# Designing a minibinder for a PIN domain-containing protein

The target is a PIN domain-containing protein from Candidatus Marsarchaeota group 2.

Target sequence: MPEAIIDTNCFIYYLVEDSDKHTEALSTLESLDAWLIPPIVVYELVWFFKALNADGGVVASLLDHAKANIVVEDGKASKNALSYILKQRLSLSYFNDMVIINTAKRFNKPLYTYDKKMRHRAERLGVTLIFE

Starting binder sequence: MPLIETITLTLPNGTQLVVEVAIDEDADDAVVEFVKAQFQNVFRLLFQVKGFSDEEYERFDREFSREFKALIKRVRRQ

Here is the predicted structure of the unmutated complex.
């Protein structure tokens, strides 16, 4: 399996054993050669576990994983994400999603996400999706 | 088309950390500093959560800064 940009919700399902999609996320992530992790996904994971009053050690262990690659885009994906939101008159609440999509586009790598709206927008932007 | 470059770093516990950047060969210094800072934000958070010492972070950051500078030189020769 190739490398992919991984959306936050995939890691949440992977890390939360009693979540609805845990088994699927575990299987999918283990099948990939690398997990390409933008900083915005790291920040969302930290805030997610902070909101649960949970130890951030779970996120640190994820970043220690042999498949985990921290990937940084040069700001052009973020600029394109904002431009898309303004042109499409979307709520700014979609900014992080669009940054993740445009990061996948900038790296020319597929995107893994469970968010149906993200998947639809990624397809319109020519970003390949992995799994359903 | 951006260039995709990779650096492999070693954490204080011996674990290897792979990082990648997408950047254009003509990126100015402001873009280079932005990219470097994004990595450093993630690394600082990781070191905080792992409980590595400030001295261990400073050593890691010097190694990263050295490798990142070499990476930018490679990008600019493209």
């Amino acid at each position: 399996m190739p490398e992919a940009i991984i959306d936050t919700n995939c890691f949440i399902y992977y890390l939360v054993e009693d979540s609805d999609k845990h088994t699927e996320a575990l299987s999918t992530l283990e099948s990939l050669d690398a997990w390409l992790i933008p900083p915005i996904v790291v920040y969302e994971l930290v805030w997610f576990f902070k909101a649960l009053n949970a130890d951030g050690g779970v996120v640190a262990s994820l970043l220690d994983h042999a498949k985990a690659n921290i990937v940084v885009e040069d700001g052009k994906a973020s600029k394109n994400a904002l431009s898309y939101i303004l042109k499409q008159r979307l709520s700014l609440s979609y900014f992080n999603d669009m940054v993740i999509i445009n990061t996948a586009k900038r790296f020319n790598k597929p995107l893994y996400t469970y968010d149906k709206k993200m998947r639809h927008r990624a397809e319109r932007l020519g970003v390949t999706l992995i799994f359903e | 088309m951006p260039l995709i470059e990779t650096i492999t770093l070693t954490l204080p516990n011996g674990t290897q950390l792979v990082v990648e950047v997408a950047i254009d060969e003509d990126a100015d210094d402001a873009v280079v500093e932005f990219v470097k800072a994004q990595f450093q934000n993630v690394f600082r958070l990781l070191f905080q959560v792992k409980g590595f010492s400030d001295e261990e972070y400073e050593r890691f950051d010097r190694e990263f800064s050295r490798e990142f500078k070499a990476l930018i030189k490679r990008v600019r020769r493209q």

All structures and outcomes described here are computed predictions, plausible but not verified by measurement.

## The binder's helices and their surroundings

What does F39Y, in the binder's first helix, do to the starting design?

The modelled interface deteriorates sharply. Phe39 originally rests against Ile70 and Val72 on a strand of the target, but with tyrosine the binder can no longer be placed reliably. The added hydroxyl may be hard to bury among these nonpolar side chains. The starting design remains the baseline.

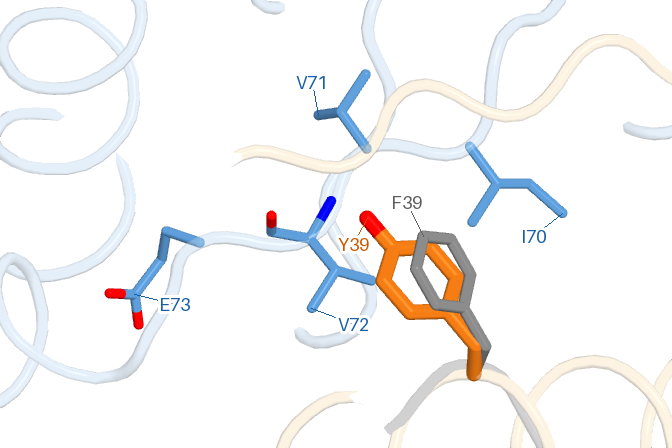
F39Y laid onto the earlier pose near target Ile70, Val71, Val72 and Glu73, with the old side chain gray, the new one orange and target residues blue. Throughout, dashed lines are the polar contacts of just the one model drawn; a bond that most other predictions lack is treated as absent in the text.

How does L71M, in the second helix, compare?

Predicted affinity is essentially unchanged, and the baseline keeps leucine. Neither Leu71 nor Met71 of the binder makes a lasting contact with the target, which probably explains why this hydrophobic exchange matters little.

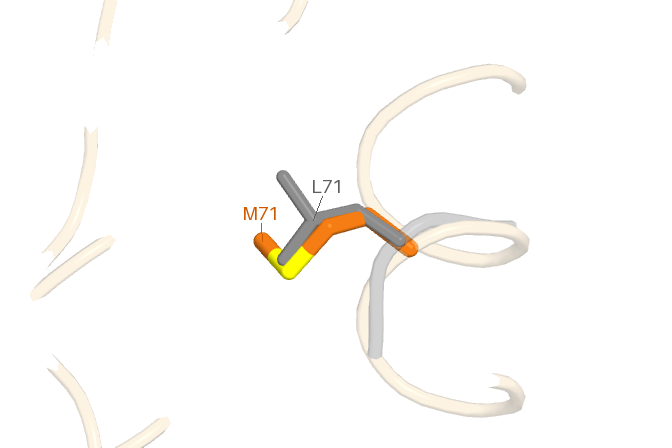
L71M, with no target residue close enough to be drawn.

What happens with D24E/L46R/K50Y, which alters a loop and the first helix?

This design is a far poorer predicted binder, with no dependable docking arrangement. In the baseline, Asp24 forms salt bridges with target Lys76 and Arg106, Leu46 lies against target Ala60 and Leu63, and Lys50 pairs with target Asp64. Arginine brings charge to a nonpolar patch and tyrosine cannot form a salt bridge, so either could contribute.

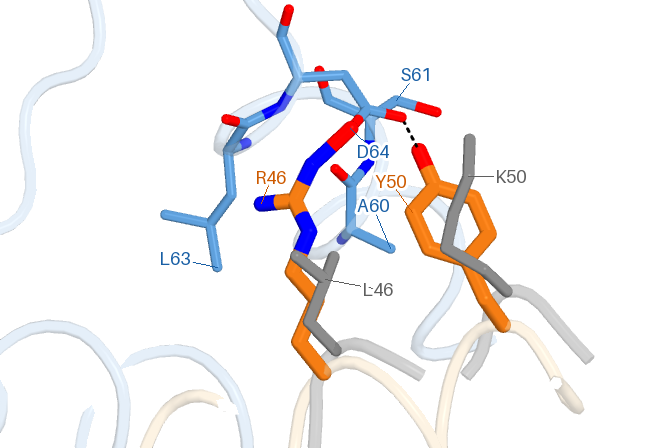
L46R/K50Y with target Ala60, Ser61, Leu63 and Asp64.

And T15N/I23K/V35R, spanning the second strand and first helix?

Predicted affinity decreases steeply, and the binder's position becomes uncertain. Before the change, Thr15 touches target Asp64, Ile23 meets target Asp74, and Val35 fits against target Val72 and Asp74. Positive charges near an aspartate might seem attractive, but arginine may be too long and polar for the valine's space. The three effects cannot be separated.

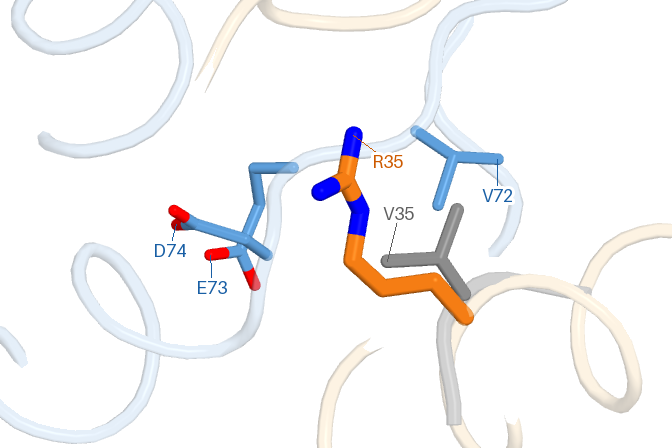
V35R laid onto the earlier pose, with target Val72, Glu73 and Asp74.

## The rim and the nonpolar center

Does P2T, in the binder's N-terminal loop, make a difference?

Yes, the modelled interaction gets weaker. Pro2 leans on target Arg106, and threonine keeps that contact while adding a hydrogen bond to it. The contacts do not explain the loss, though proline's rigidity may help hold this end of the chain.

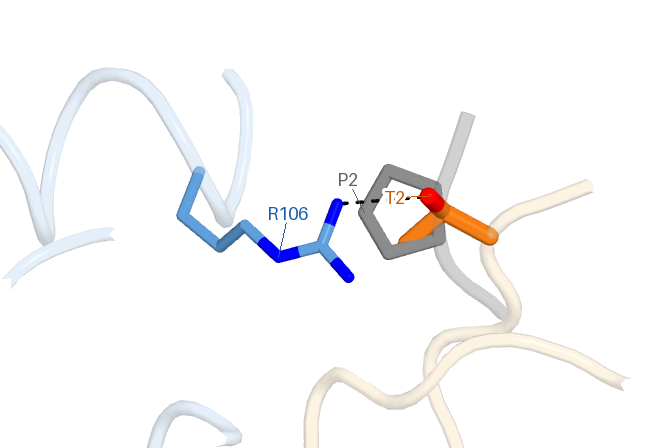
P2T beside target Arg106.

What comes of V31Q, early in the first helix?

The design is predicted to bind more weakly. Val31 only grazes target Asp74, and glutamine does no more than brush Asp74 and Lys76 there. A more flexible polar side chain seems to find no firm partner to repay the change.

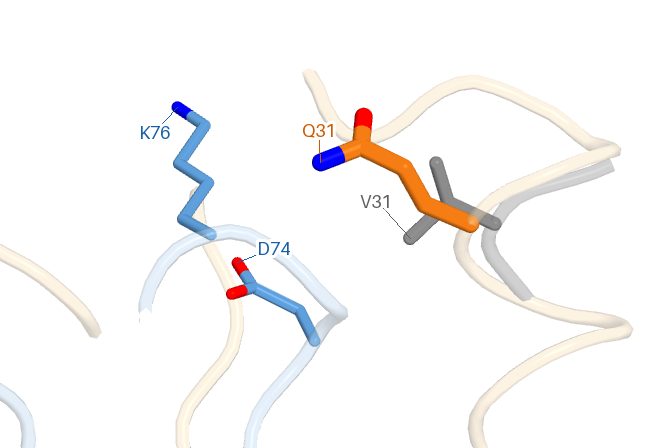
V31Q with target Asp74 and Lys76.

How does the all-hydrophobic set L17F/V19M/L46I fare?

The modelled interface deteriorates greatly, leaving no trustworthy placement. On the baseline's second strand, Leu17 sits against target Ile70 and Val19 just reaches it, while Leu46 in the helix covers target Ala60 and Leu63. Since all three stay nonpolar, size or branching is a likely cause, though no single substitution can be blamed.

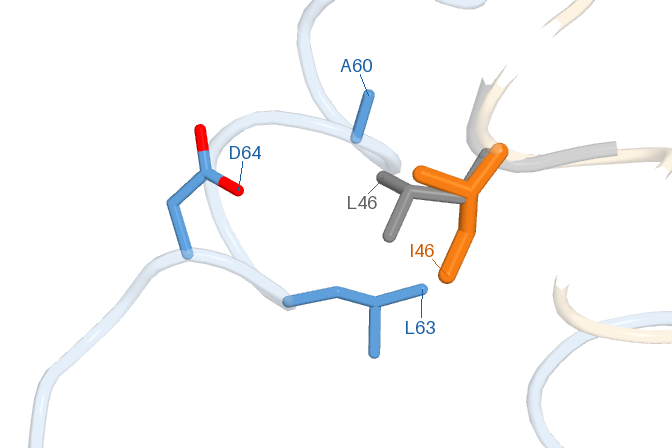
L46I with target Ala60, Leu63 and Asp64.

What about P2A/V42N/L46M, in the N-terminal loop and first helix?

It is predicted to bind far more weakly, and no convincing complex emerges. The baseline's Val42 nestles among target Pro39, Tyr43 and Ile70, a largely nonpolar site where an asparagine amide would probably lack partners. Replacing Pro2 beside target Arg106, or Leu46 beside target Ala60 and Leu63, may add to the loss.

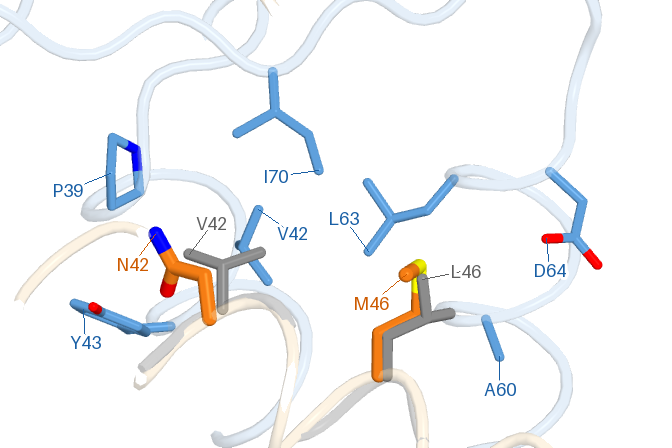
V42N/L46M laid onto the earlier pose, with target Pro39, Val42, Tyr43, Ala60, Leu63, Asp64 and Ile70.

## The face of the first helix and the neighboring strand

What follows from F39L/R44K/V49L, all in the first helix?

Predicted affinity increases greatly, and this design becomes the baseline. Leu39 keeps phenylalanine's contact with target Val72 but gives up Ile70. Leu49 lies over target Gly56 and Ala60, as valine does, and binder position 44 has no stable contact with either side chain. Nearby, binder Leu45 shifts from target Val46 to Tyr43, and binder Asp24 gains a backbone hydrogen bond to target Asp74.

Leucine favors helices more than valine does and may better fill the space above two small target residues, while a smaller residue at position 39 may let the helix settle differently. The credit belongs to the set as a whole.

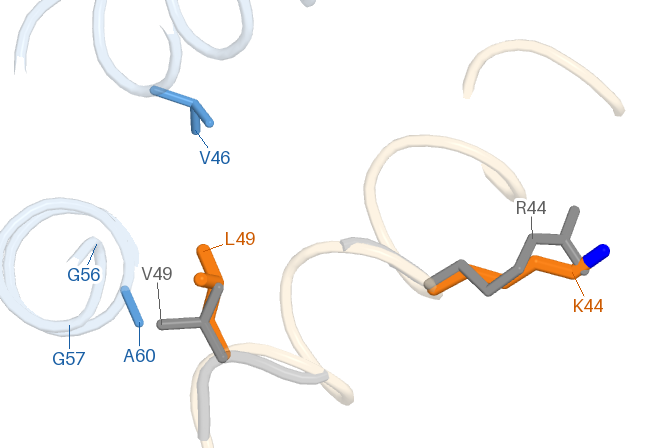
R44K/V49L with target Val46, Gly56, Gly57 and Ala60.

Where does F34I/L39V/L49Q, along the same helix, take this baseline?

The modelled interaction gets much weaker. Ile34 loses the contacts that the phenylalanine ring makes with target Asp74 and Gly75, and binder Val42 loses target Tyr43. Val39 still reaches target Val72, while Gln49 stays against target Gly56 and Ala60 and adds a hydrogen bond to the backbone of Gly57. Lost packing plausibly outweighs that bond.

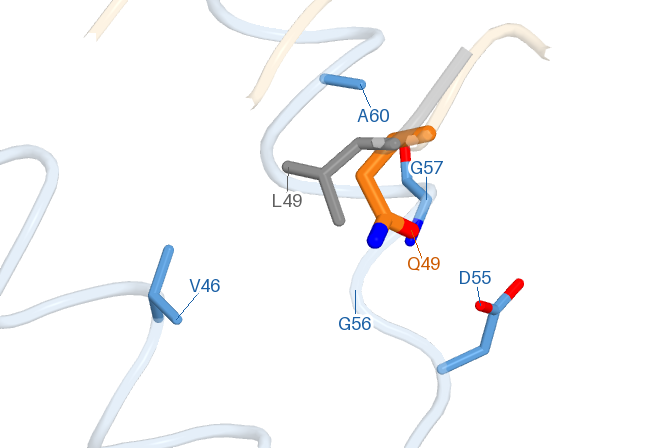
L49Q with target Val46, Asp55, Gly56, Gly57 and Ala60.

What is the effect of F34Y alone?

The modelled interface improves, and Tyr34 joins the baseline. It covers target Asp74 and Gly75 just as phenylalanine does, so the contacts leave the gain unexplained. A flat ring may suit this glycine-containing loop, with the hydroxyl comfortable in its polar surroundings.

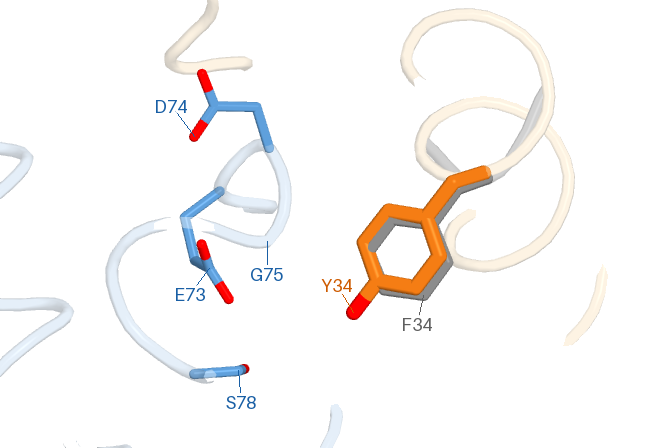
F34Y with target Glu73, Asp74, Gly75 and Ser78.

How does I23F, at the end of the second strand, turn out?

The result is a poorer predicted binder. Either residue touches target Asp74, but with phenylalanine, binder Asp24 loses its backbone hydrogen bond to that residue, and binder Leu49 picks up target Val59. The bulkier ring may nudge the binder into a less favorable fit.

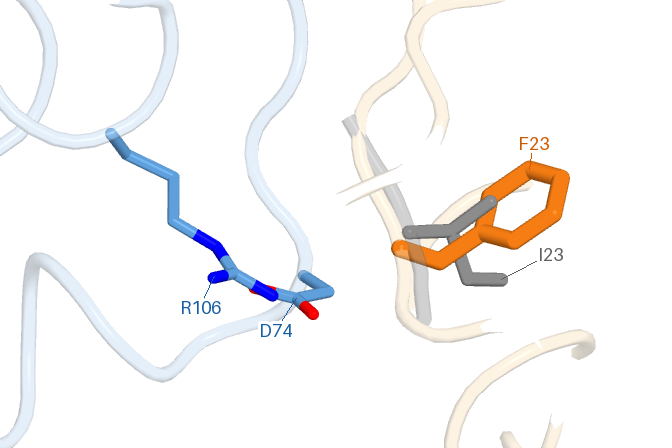
I23F with target Asp74 and Arg106.

What does V42A do in the middle of the first helix?

Predicted affinity decreases sharply. Valine fills the site formed by target Pro39, Tyr43 and Ile70, whereas alanine only skims the first two. Removing two methyl groups probably leaves a gap, and a new contact between binder Leu49 and target Val59 does not compensate.

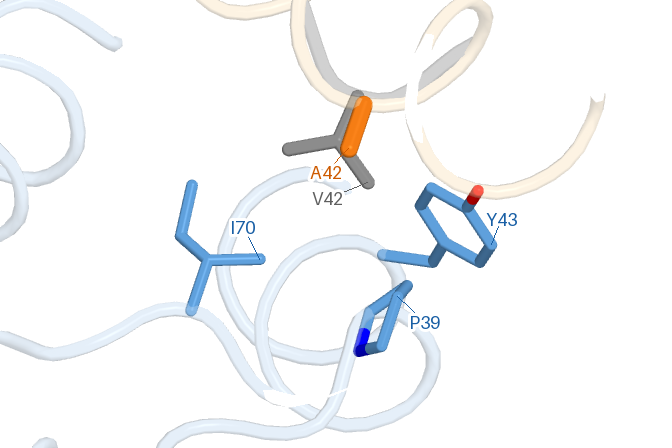
V42A with target Pro39, Tyr43 and Ile70.

## Around the paired strands and adjoining loops

Does V18T, on the second strand, change anything?

The modelled interaction stays about as strong, so Val18 is retained. Both residues touch target Asn69 and form a backbone hydrogen bond with target Ile70, and the variant also brings binder Val35 against target Val72. Threonine shares valine's branched, strand-friendly shape, which appears sufficient here.

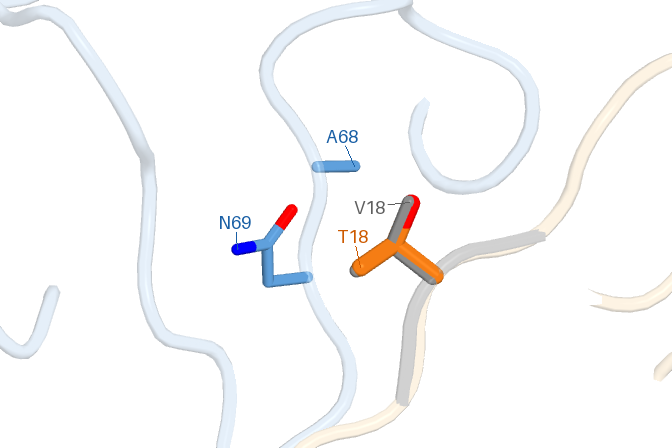
V18T with target Ala68 and Asn69.

What happens with D24T, in the loop after that strand?

The design is predicted to bind more weakly. Threonine removes a negative charge near target Asp74, but gives up the backbone hydrogen bond to it and the salt bridges to target Lys76 and Arg106. Only glancing contacts remain at this position, suggesting that the attractions are worth more than the repulsion costs.

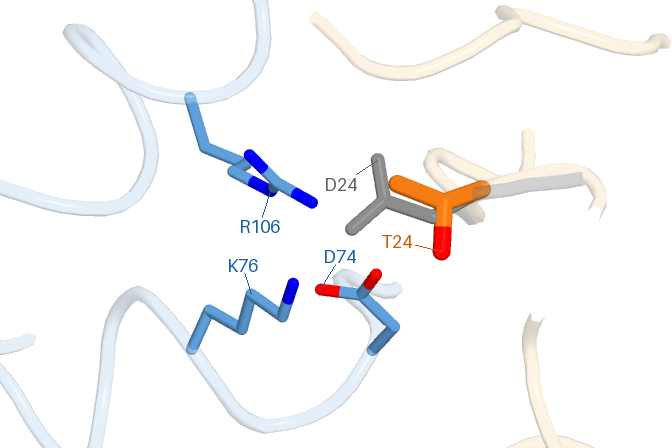
D24T with target Asp74, Lys76 and Arg106.

And with E20Q, midway along the second strand?

This design is predicted to bind more tightly and becomes the baseline. Glu20 sits close to the negatively charged Glu3 of the target. Neutral glutamine preserves the hydrogen bond to target Asn69, the backbone pairing with Ile70 and Val72, and the contact with Val71. Relief of repulsion is the likely benefit, although binder Val35 also gains contact with target Val72.

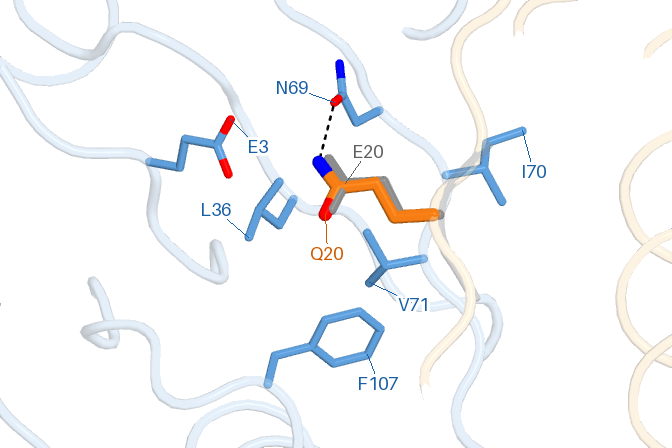
E20Q with target Glu3, Leu36, Asn69, Ile70, Val71 and Phe107.

How does the loop substitution D24E behave on its own?

Predicted affinity holds roughly steady, and the baseline keeps Asp24. Glutamate retains the salt bridges to target Lys76 and Arg106 and remains near target Asp74, though without the backbone hydrogen bond. Together with D24T, this suggests that negative charge matters more here than exact length or that bond.

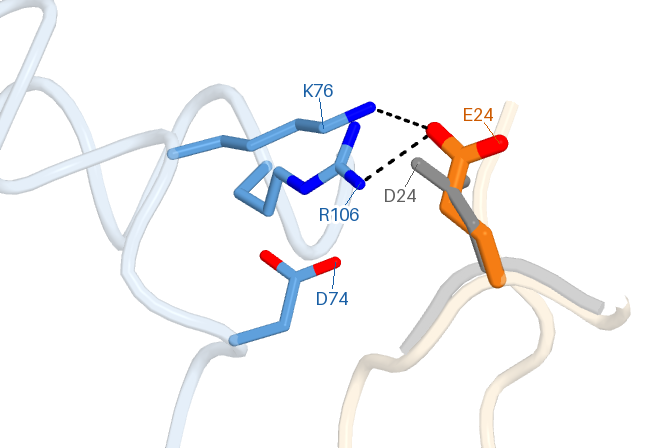
D24E with target Asp74, Lys76 and Arg106.

What results from Y34F/V35I/L49V in the first helix?

The modelled interface deteriorates severely. Each position keeps its target partners: Asp74 and Gly75 for Phe34, Val72 and Asp74 for Ile35, and Gly56 and Ala60 for Val49. However, target Asp74 loses its contact with binder Ile23 and its backbone hydrogen bond with binder Asp24. Two substitutions undo changes carried forward earlier, and the larger Ile35 may crowd the target's loop, but their shares are unknown.

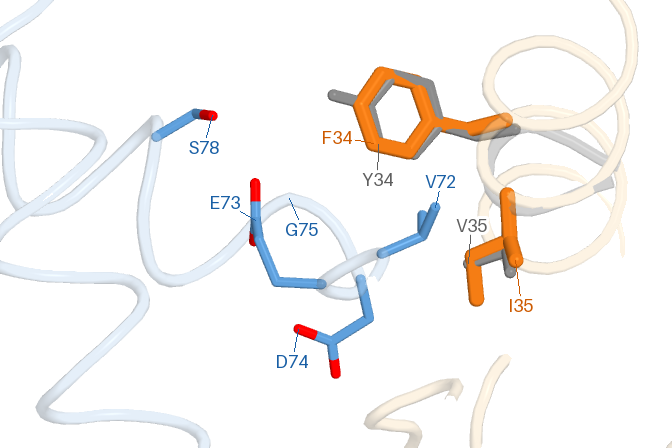
Y34F/V35I with target Val72, Glu73, Asp74, Gly75 and Ser78.

What does A22D do on the second strand?

It makes a far poorer predicted binder. Ala22 forms backbone hydrogen bonds with target Val72 and Asp74 and tucks against target Phe107. With aspartate the binder docks differently, and the new residue merely grazes target Lys50. A larger, negative side chain probably cannot fit comfortably between an aromatic ring and another aspartate.

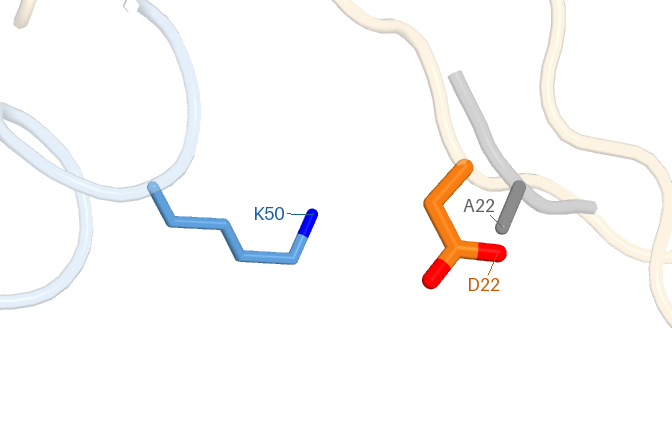
A22D with the old binder laid onto the new pose, near target Lys50.

## The whole interface

The best design carries E20Q/F34Y/F39L/R44K/V49L. It is a far better predicted binder than the starting design, and its interface is modelled with confidence.

Final binder sequence: MPLIETITLTLPNGTQLVVQVAIDEDADDAVVEYVKAQLQNVFKLLFQLKGFSDEEYERFDREFSREFKALIKRVRRQ

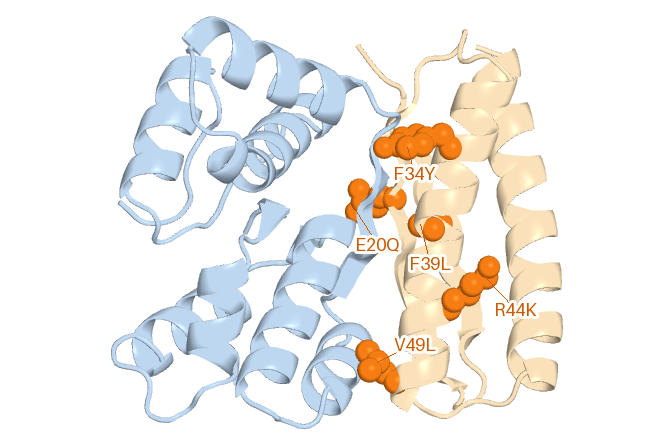
The final complex, with the target pale blue, the binder pale orange and side chains that differ from the start as orange spheres.

What does this target want from a binder?

The predictions favor a strand whose positions 18, 20 and 22 pair with the backbone of target Ile70, Val72 and Asp74. Valine or threonine serves at 18, neutral glutamine is preferred at 20 near target Glu3, and small alanine suits 22 beside target Phe107. An acidic residue at binder position 24 reaches target Lys76 and Arg106.

They also favor a largely nonpolar helix face, with Val42 filling the site at target Pro39, Tyr43 and Ile70, and Tyr34 covering target Asp74 and Gly75. Binder Leu39 and Leu49 are supported as part of a combination. Binder Leu46 and the salt bridge from Lys50 to target Asp64 look worth keeping, though neither is tested alone.

The predictions argue against tyrosine at binder position 39, aspartate at 22, phenylalanine at 23, glutamine at 31, shrinking Val42 or removing the charge at 24. They also caution against trading a well-fitting nonpolar residue, such as Pro2, for an extra hydrogen bond.